Fitting a minibinder to a cupin surface

This site posed a problem of mixed chemistry: greasy side chains lay among charges and exposed backbone, and a binder had to cover the former without stranding the latter away from water. The target was a ChrR-like cupin domain-containing protein from Planctomycetota, and the binder had 90 residues. All structures and binding effects were computed, and none was tested experimentally.

Target sequence: MYHLKLHAEKVAWAPLDFPGVSLRVLFTDPASGTMSVLTRMAPGASIPAHLHTKADETVYVLEGDFVEEGTSHGPGSFFAGKAGVPHGPHGTVGGCVVLTTFSAELDFVLV

Starting binder: MLIVRVHTPKVEKKGRVKKITIIVSNESGETVDMEEREIDSPDSTFTFPLPSENGDDDVVFVFFENGNFIAKVLRVSNKKDGDTVEVEVD

Predicted structure:
């Protein structure tokens, strides 16, 4: 039995301090710090280059275009990153939604 | 009412402005409340309606400083009206 059954539409988009970027936190586990998050970027939005000090991450592109290292990636694209390793900046031309998982407590440290 | 006391020991009264965002989710994972606040002191108090009487609720804390942030999750269970939870963010 799944311990959580949730429709993402029941979770509000919470804006981040980056214009046009918002999150839906779908799943958390306080014991491990694990999180599953939808990230929405409005057309032309950008997330600066950064690292996470504790969390490995995965990114799966659900909708739109996800621009990483100058290359546009469409739905079905998948990325994995290690804690402590910088990545980004992330961008989008037409807007995007990605599913991001974090293996530990999330932070965001600009590089 | 659920009272959330946030202790941010690195925030000084005369320091740079910092921001806290709190998201309250019920045990079904639905967002029931959200508040953003710029802070200038190491102690902040937030008050939310009690989202569940006998269930577990998540309080997601996000502390922003100069584009950096830390996200913490506090699971709150079996809280009564007027109860207080405390969290420390470094």
């Amino acid at each position: 039995m799944y311990h959580l059954k949730l429709h993402a539409e029941k979770v509000a988009w919470a804006p981040l301090d980056f214009p046009g970027v918002s999150l839906r936190v779908l799943f958390t586990d306080p014991a491990s710090g694990t999180m599953s998050v939808l990230t929405r970027m409005a057309p032309g939005a950008s997330i600066p280059a950064h690292l996470h000090t504790k969390a490995d991450e995965t990114v799966y592109v659900l909708e739109g275009d996800f621009v990483e290292e100058g290359t546009s990636h469409g739905p079905g694209s998948f990325f994995a990153g290690k804690a402590g390793v910088p990545h980004g900046p992330h961008g989008t031309v037409g807007g995007c939604v990605v599913l991001t998982t974090f293996s530990a407590e999330l932070d965001f440290v600009l590089v | 009412m659920l009272i959330v006391r946030v202790h941010t020991p690195k925030v000084e009264k005369k320091g740079r402005v910092k921001k806290i965002t709190i998201i309250v989710s019920n045990e079904s994972g639905e967002t029931v409340d959200m508040e953003e606040r710029e802070i200038d002191s190491p102690d902040s108090t937030f008050t939310f309606p009690l989202p569940s009487e006998n269930g577990d609720d998540d309080v997601v804390f996000v502390f922003f400083e100069n584009g950096n942030f830390i996200a913490k999750v506090l699971r709150v269970s079996n809280k009564k009206d007027g109860d207080t939870v405390e969290v420390e963010v470094d």

Each variant was made from the best design so far, the reference, and compared with it. Every replacement was in the binder.

Introducing glycine 29 to serine, asparagine 68 to leucine and phenylalanine 69 to tryptophan greatly loosened the predicted grip. In the binder's sixth strand, Asn68 had hydrogen-bonded to the backbone of target Leu110, and Phe69 had lain against target Leu106 and Phe108. Loop residue Gly29 had made only glancing contact. The variant could not be placed reliably, and no single replacement could be blamed.

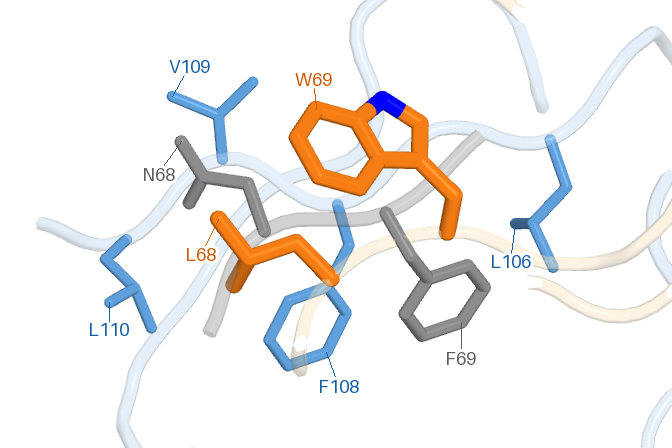
Phenylalanine 69 to tryptophan and asparagine 68 to leucine near target Leu106, Phe108, Val109 and Leu110, with old side chains gray, new ones orange and target residues blue. These views use one predicted model apiece and draw its polar contacts as dashes; some don't hold up in repeat predictions, and the text doesn't count them.

For the alanine 71 to glycine variant, predicted binding weakened, and its position became uncertain. Binder Ala71 had shared a backbone hydrogen bond with target Leu106. Glycine can make that bond too, but its flexibility may have unsettled the sixth strand.

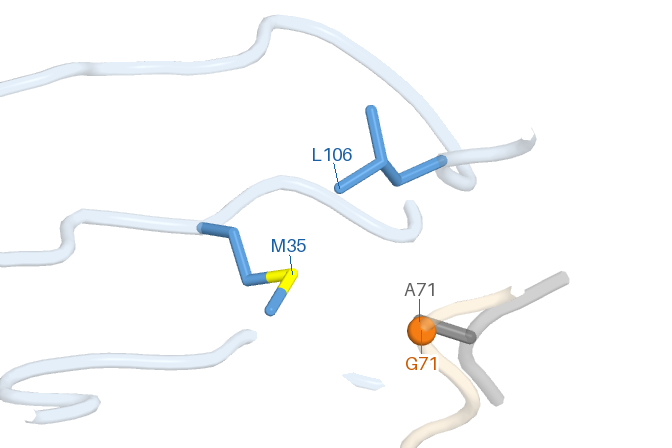
Alanine 71 to glycine near target Met35 and Leu106.

Next came serine 28 to threonine, glutamate 30 to serine and threonine 31 to glutamate, giving a much looser predicted binder with no dependable placement. In this binder loop, Ser28 had been peripheral, Glu30 had rested against target Lys10, and Thr31 had hydrogen-bonded to the backbone of target Lys10 and Ala12. Disturbing that attachment was a likely cause.

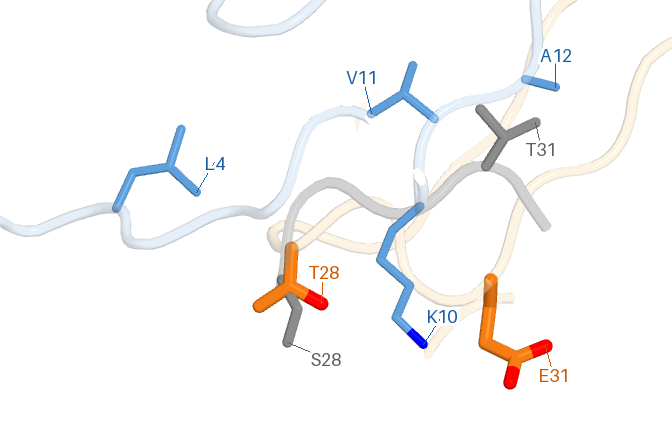
Threonine 31 to glutamate and serine 28 to threonine, overlaid on the earlier pose near target Leu4, Lys10, Val11 and Ala12.

With serine 28 to aspartate, the binder was predicted to bind better, and this variant became the reference. Both side chains only brushed target Leu4, Lys5 and Leu6, so the contacts did not explain the gain. Attraction between the new carboxylate and target Lys5 was possible, though no salt bridge appeared.

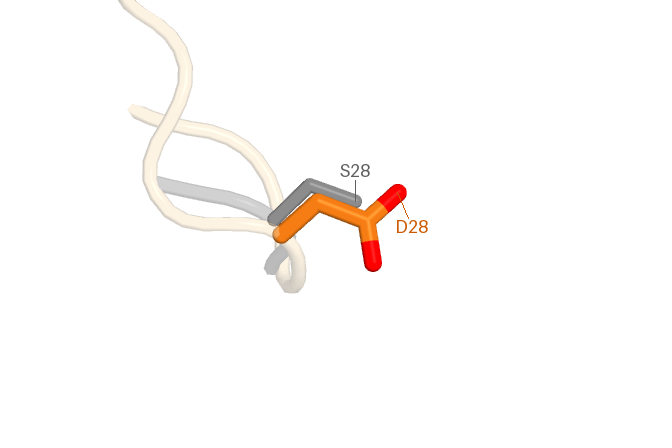
Serine 28 to aspartate, with no target residue close enough to draw.

Between the reference and the aspartate 57 to valine variant, the predictions found little to choose. Neither side chain, in the binder's fifth strand, kept steady contact with the target. Binder Phe64 took over from Glu65 against target Leu16 and Asp17, and the reference was retained.

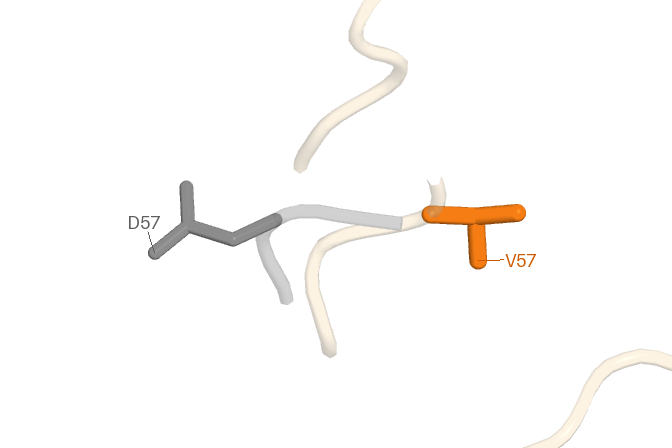
Aspartate 57 to valine, with the old binder overlaid on the new pose and no target residue close enough to draw.

In the variant with aspartate 28 to methionine, threonine 31 to histidine and alanine 71 to asparagine, the modelled interaction was greatly weakened. No trustworthy pose emerged. The favorable aspartate was gone, and larger side chains occupied positions that had bonded to the backbone of target Lys10, Ala12 and Leu106, perhaps obstructing that close approach.

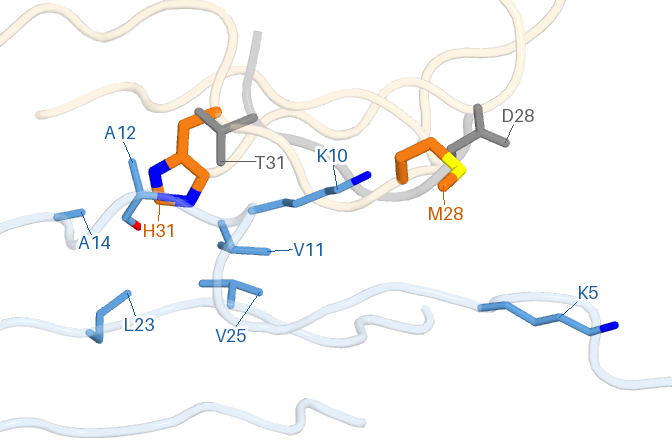
Threonine 31 to histidine and aspartate 28 to methionine near target Lys5, Lys10, Val11 and Ala12.

Grafting on glutamate 30 to glutamine, threonine 31 to tryptophan and valine 73 to tyrosine sharply loosened the predicted hold and left the placement unresolved. Binder Val73 had fitted against target Thr28 and Pro30. Aromatic bulk there or at position 31 may have been too much, and the negative charge beside target Lys10 was also removed.

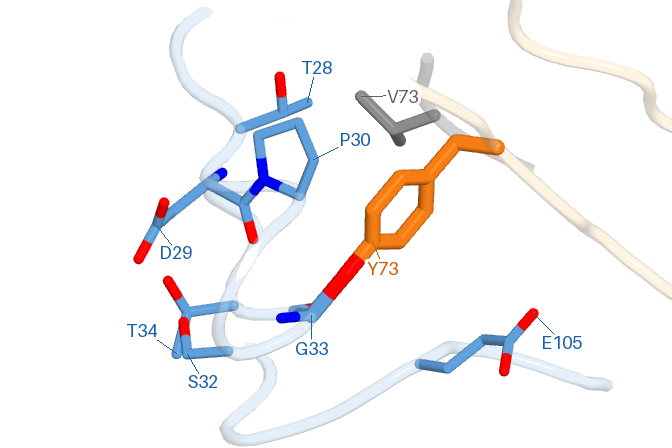
Valine 73 to tyrosine near target Thr28, Asp29, Pro30 and Glu105.

With lysine 19 to histidine, phenylalanine 61 to asparagine and isoleucine 70 to valine, computed binding strength fell steeply. Binder His19 still met target Asp17, but without lysine's salt bridge. Binder Phe61 had covered target Val25, which the small, polar asparagine only grazed, while position 70 remained marginal. Both the lost ion pair and the lost ring could have mattered.

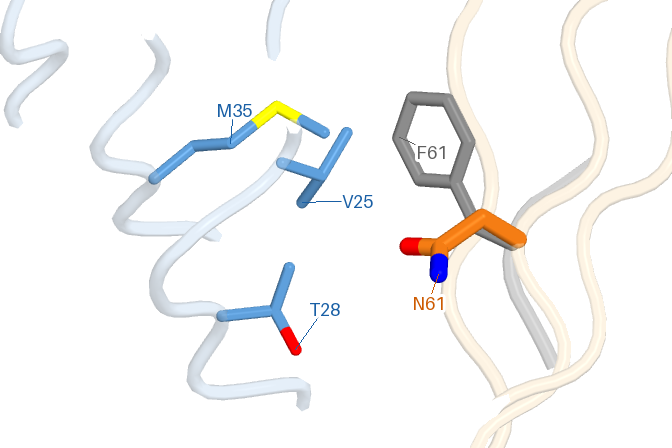
Phenylalanine 61 to asparagine near target Val25, Thr28 and Met35.

Asparagine 68 to isoleucine, evaluated alone, made a far looser predicted binder. The isoleucine formed a backbone hydrogen bond with target Phe108, but the bond to target Leu110 disappeared, as did binder Phe61's contact with target Val25. An amide able to satisfy exposed backbone seemed more useful here than added hydrocarbon.

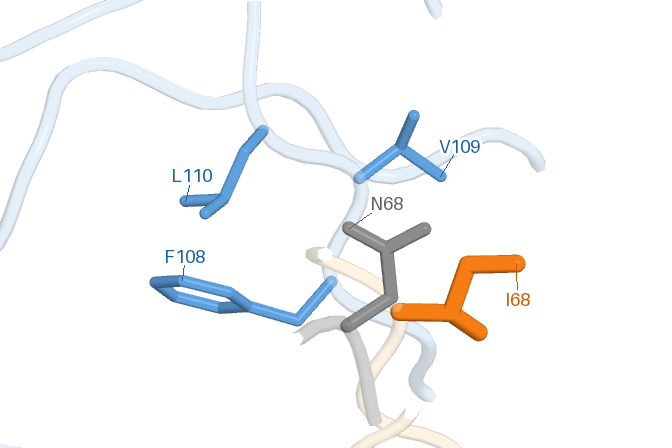
Asparagine 68 to isoleucine near target Phe108, Val109 and Leu110.

With aspartate 57 to valine, phenylalanine 61 to tyrosine and valine 73 to alanine, the binder was expected to bind far better, and all three were carried forward. Binder Tyr61 lay against target Leu23 instead of Val25. Binder Ala73 kept its contact with target Thr28 but released Pro30, while binder Val57 skimmed that same threonine. Target Asp17 gained a salt bridge from binder Lys18 and contact with binder Phe63. The valine alone had been neutral, suggesting that position 61, position 73 or the combination seated the binder better.

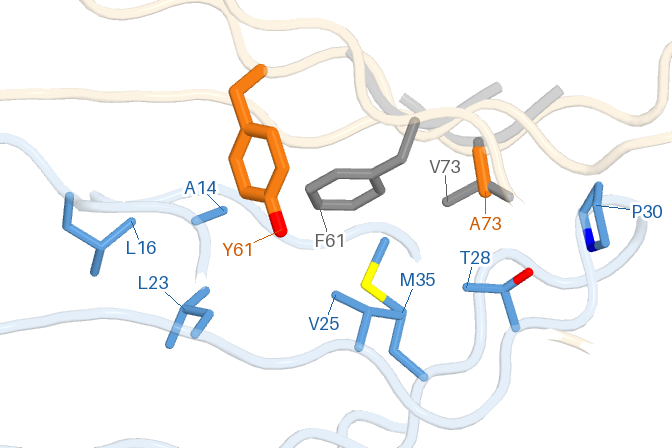
Valine 73 to alanine and phenylalanine 61 to tyrosine near target Leu23, Val25, Thr28 and Pro30.

Between this reference and a variant with phenylalanine 69 to leucine, isoleucine 70 to valine and alanine 73 to valine, the reference was by far the better predicted binder. Binder Leu69 retained target Leu16 and Phe108 but lost Leu106, consistent with its smaller reach, and position 70 stayed peripheral. Binder Val73 regained target Pro30, yet the Lys18 salt bridge and Tyr61's contact with target Leu23 vanished.

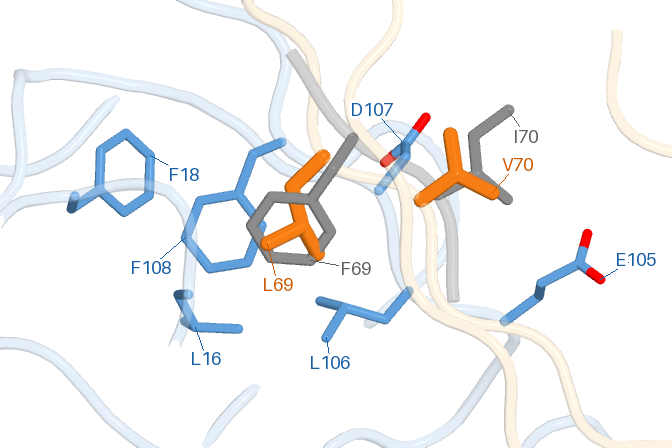
Phenylalanine 69 to leucine and isoleucine 70 to valine near target Leu16, Phe18, Leu106 and Phe108.

In the variant with valine 59 to glutamine, phenylalanine 63 to leucine and alanine 73 to leucine, the computed interaction was much weakened. Binder Leu63 gave up the ring's contacts with target Leu16 and Asp17, and Gln59 merely brushed target Val25. Binder Leu73 reached target Met35, but its bulk may have propped the surfaces apart, since Tyr61 again left target Leu23.

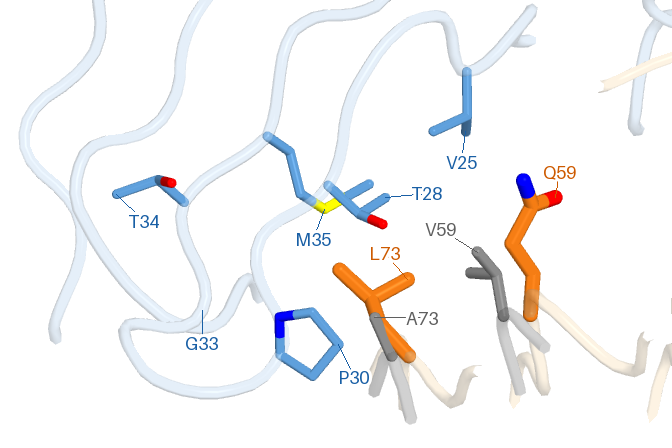
Alanine 73 to leucine and valine 59 to glutamine near target Val25, Thr28, Pro30 and Met35.

Introducing asparagine 68 to valine greatly relaxed the predicted grip. Valine only skimmed target Phe108 and Val109, against which asparagine had sat closely, and made no hydrogen bond to target Leu110. Together with the isoleucine result, this argued for a polar side chain here.

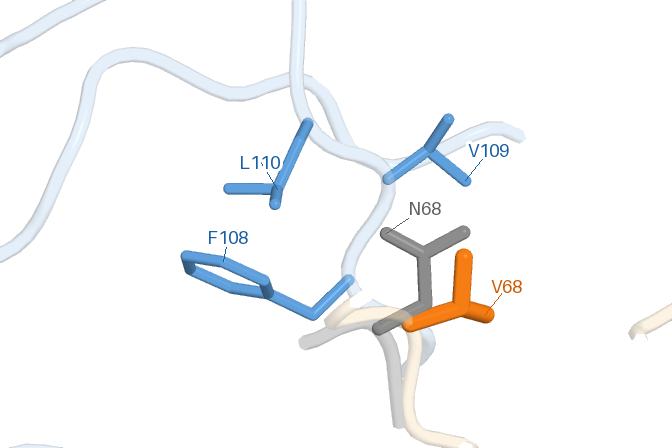
Asparagine 68 to valine near target Phe108, Val109 and Leu110.

For glycine 29 to phenylalanine, phenylalanine 63 to valine and leucine 74 to arginine together, predicted binding dropped sharply. Binder Phe29 found target Leu4 and Leu6, but neither Val63 nor Arg74 held the target steadily. The binder shifted, gaining a salt bridge from its Glu30 to target Lys10 while losing the one to target Asp17. The new contacts apparently did not repay the losses.

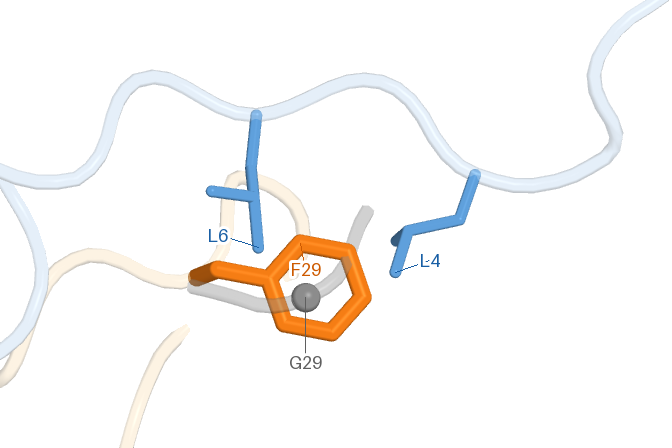
Glycine 29 to phenylalanine near target Leu4 and Leu6.

Methionine 34 to glutamine gave about as tight a predicted binder as the reference, and was not kept. In the binder's third strand, methionine had grazed target Trp13 and glutamine grazed target Ala12, probably too lightly for polarity to matter.

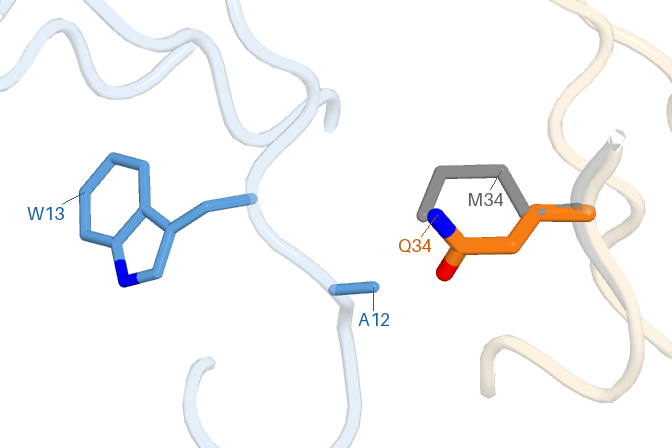
Methionine 34 to glutamine near target Ala12 and Trp13.

With lysine 19 to glycine, glutamate 30 to aspartate and arginine 75 to leucine, the binder was predicted to bind less well. Binder Asp30 still met target Lys10, Leu75 sat more closely against target Pro30, and Gly19 lost only a faint contact with target Asp17. These changes hardly explained the decline, though glycine may have destabilized the binder's second strand.

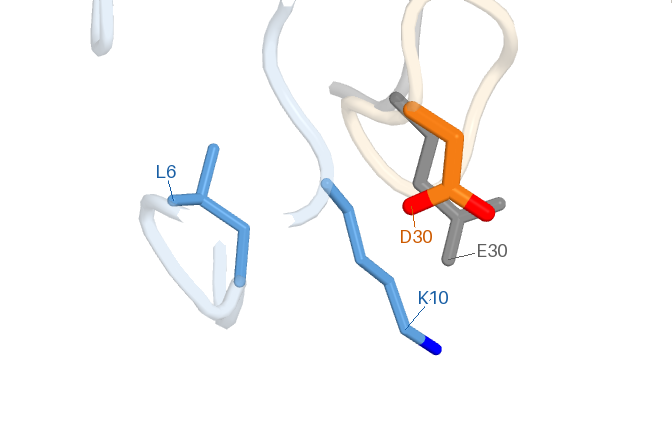
Glutamate 30 to aspartate near target Leu6 and Lys10.

Between the reference and a variant with proline 9 to threonine, threonine 31 to proline and phenylalanine 69 to leucine, the predictions strongly preferred the reference. The variant found no reliable position. Binder Pro9 had no steady target contact, but proline at 31 lacked the backbone NH that could bond to target Lys10, and leucine removed the ring spanning target Leu16, Leu106 and Phe108.

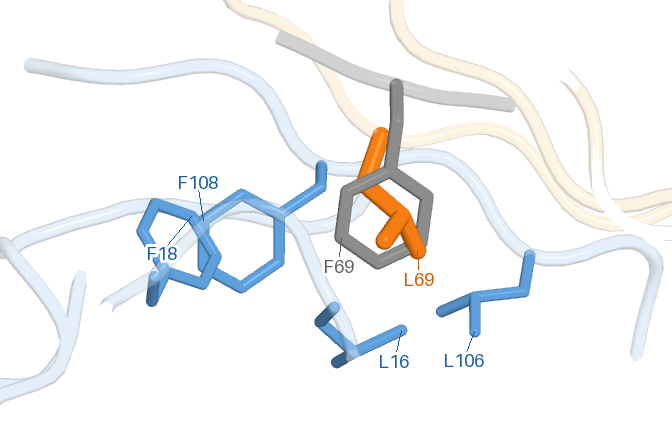
Phenylalanine 69 to leucine near target Leu16, Phe18, Leu106 and Phe108.

The best design carried serine 28 to aspartate, aspartate 57 to valine, phenylalanine 61 to tyrosine and valine 73 to alanine. It had a confidently modelled interface and was predicted to bind far better than the start.

Final binder: MLIVRVHTPKVEKKGRVKKITIIVSNEDGETVDMEEREIDSPDSTFTFPLPSENGDVDVVYVFFENGNFIAKALRVSNKKDGDTVEVEVD

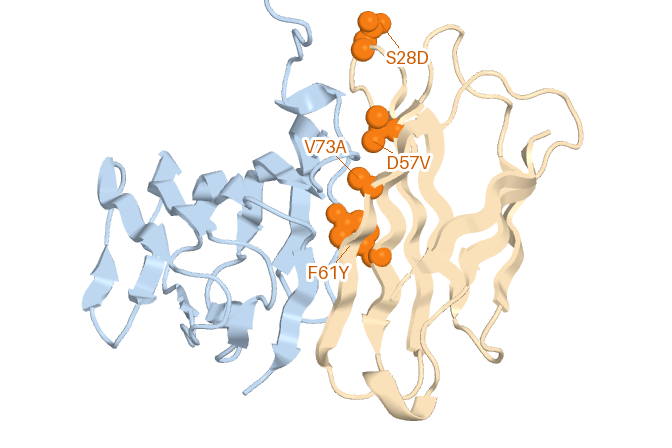
The whole final complex, with the target pale blue, the binder pale orange and side chains differing from the start as orange spheres.

The predictions favored a binder that gripped the target's backbone in two regions: its Thr31 at target Lys10 and Ala12, and its Asn68, Phe69 and Ala71 along target Leu106 to Leu110. Single replacements supported a hydrogen-bonding amide at binder position 68, alanine over glycine at 71, and aspartate over serine at 28.

Combined replacements suggested, less firmly, keeping threonine at binder position 31, a small residue at 73 facing target Thr28, and aromatic rings at 61, 63 and 69 over target Leu23, Leu16, Leu106 and Phe108. Binder lysines 18 and 72 complemented target Asp17 and Glu105, while positions 34 and 57 appeared tolerant. The changes to avoid, by these predictions, were hydrocarbon at 68, glycine at 71 and, more tentatively, shrinking the rings or adding bulk at 31 and 73.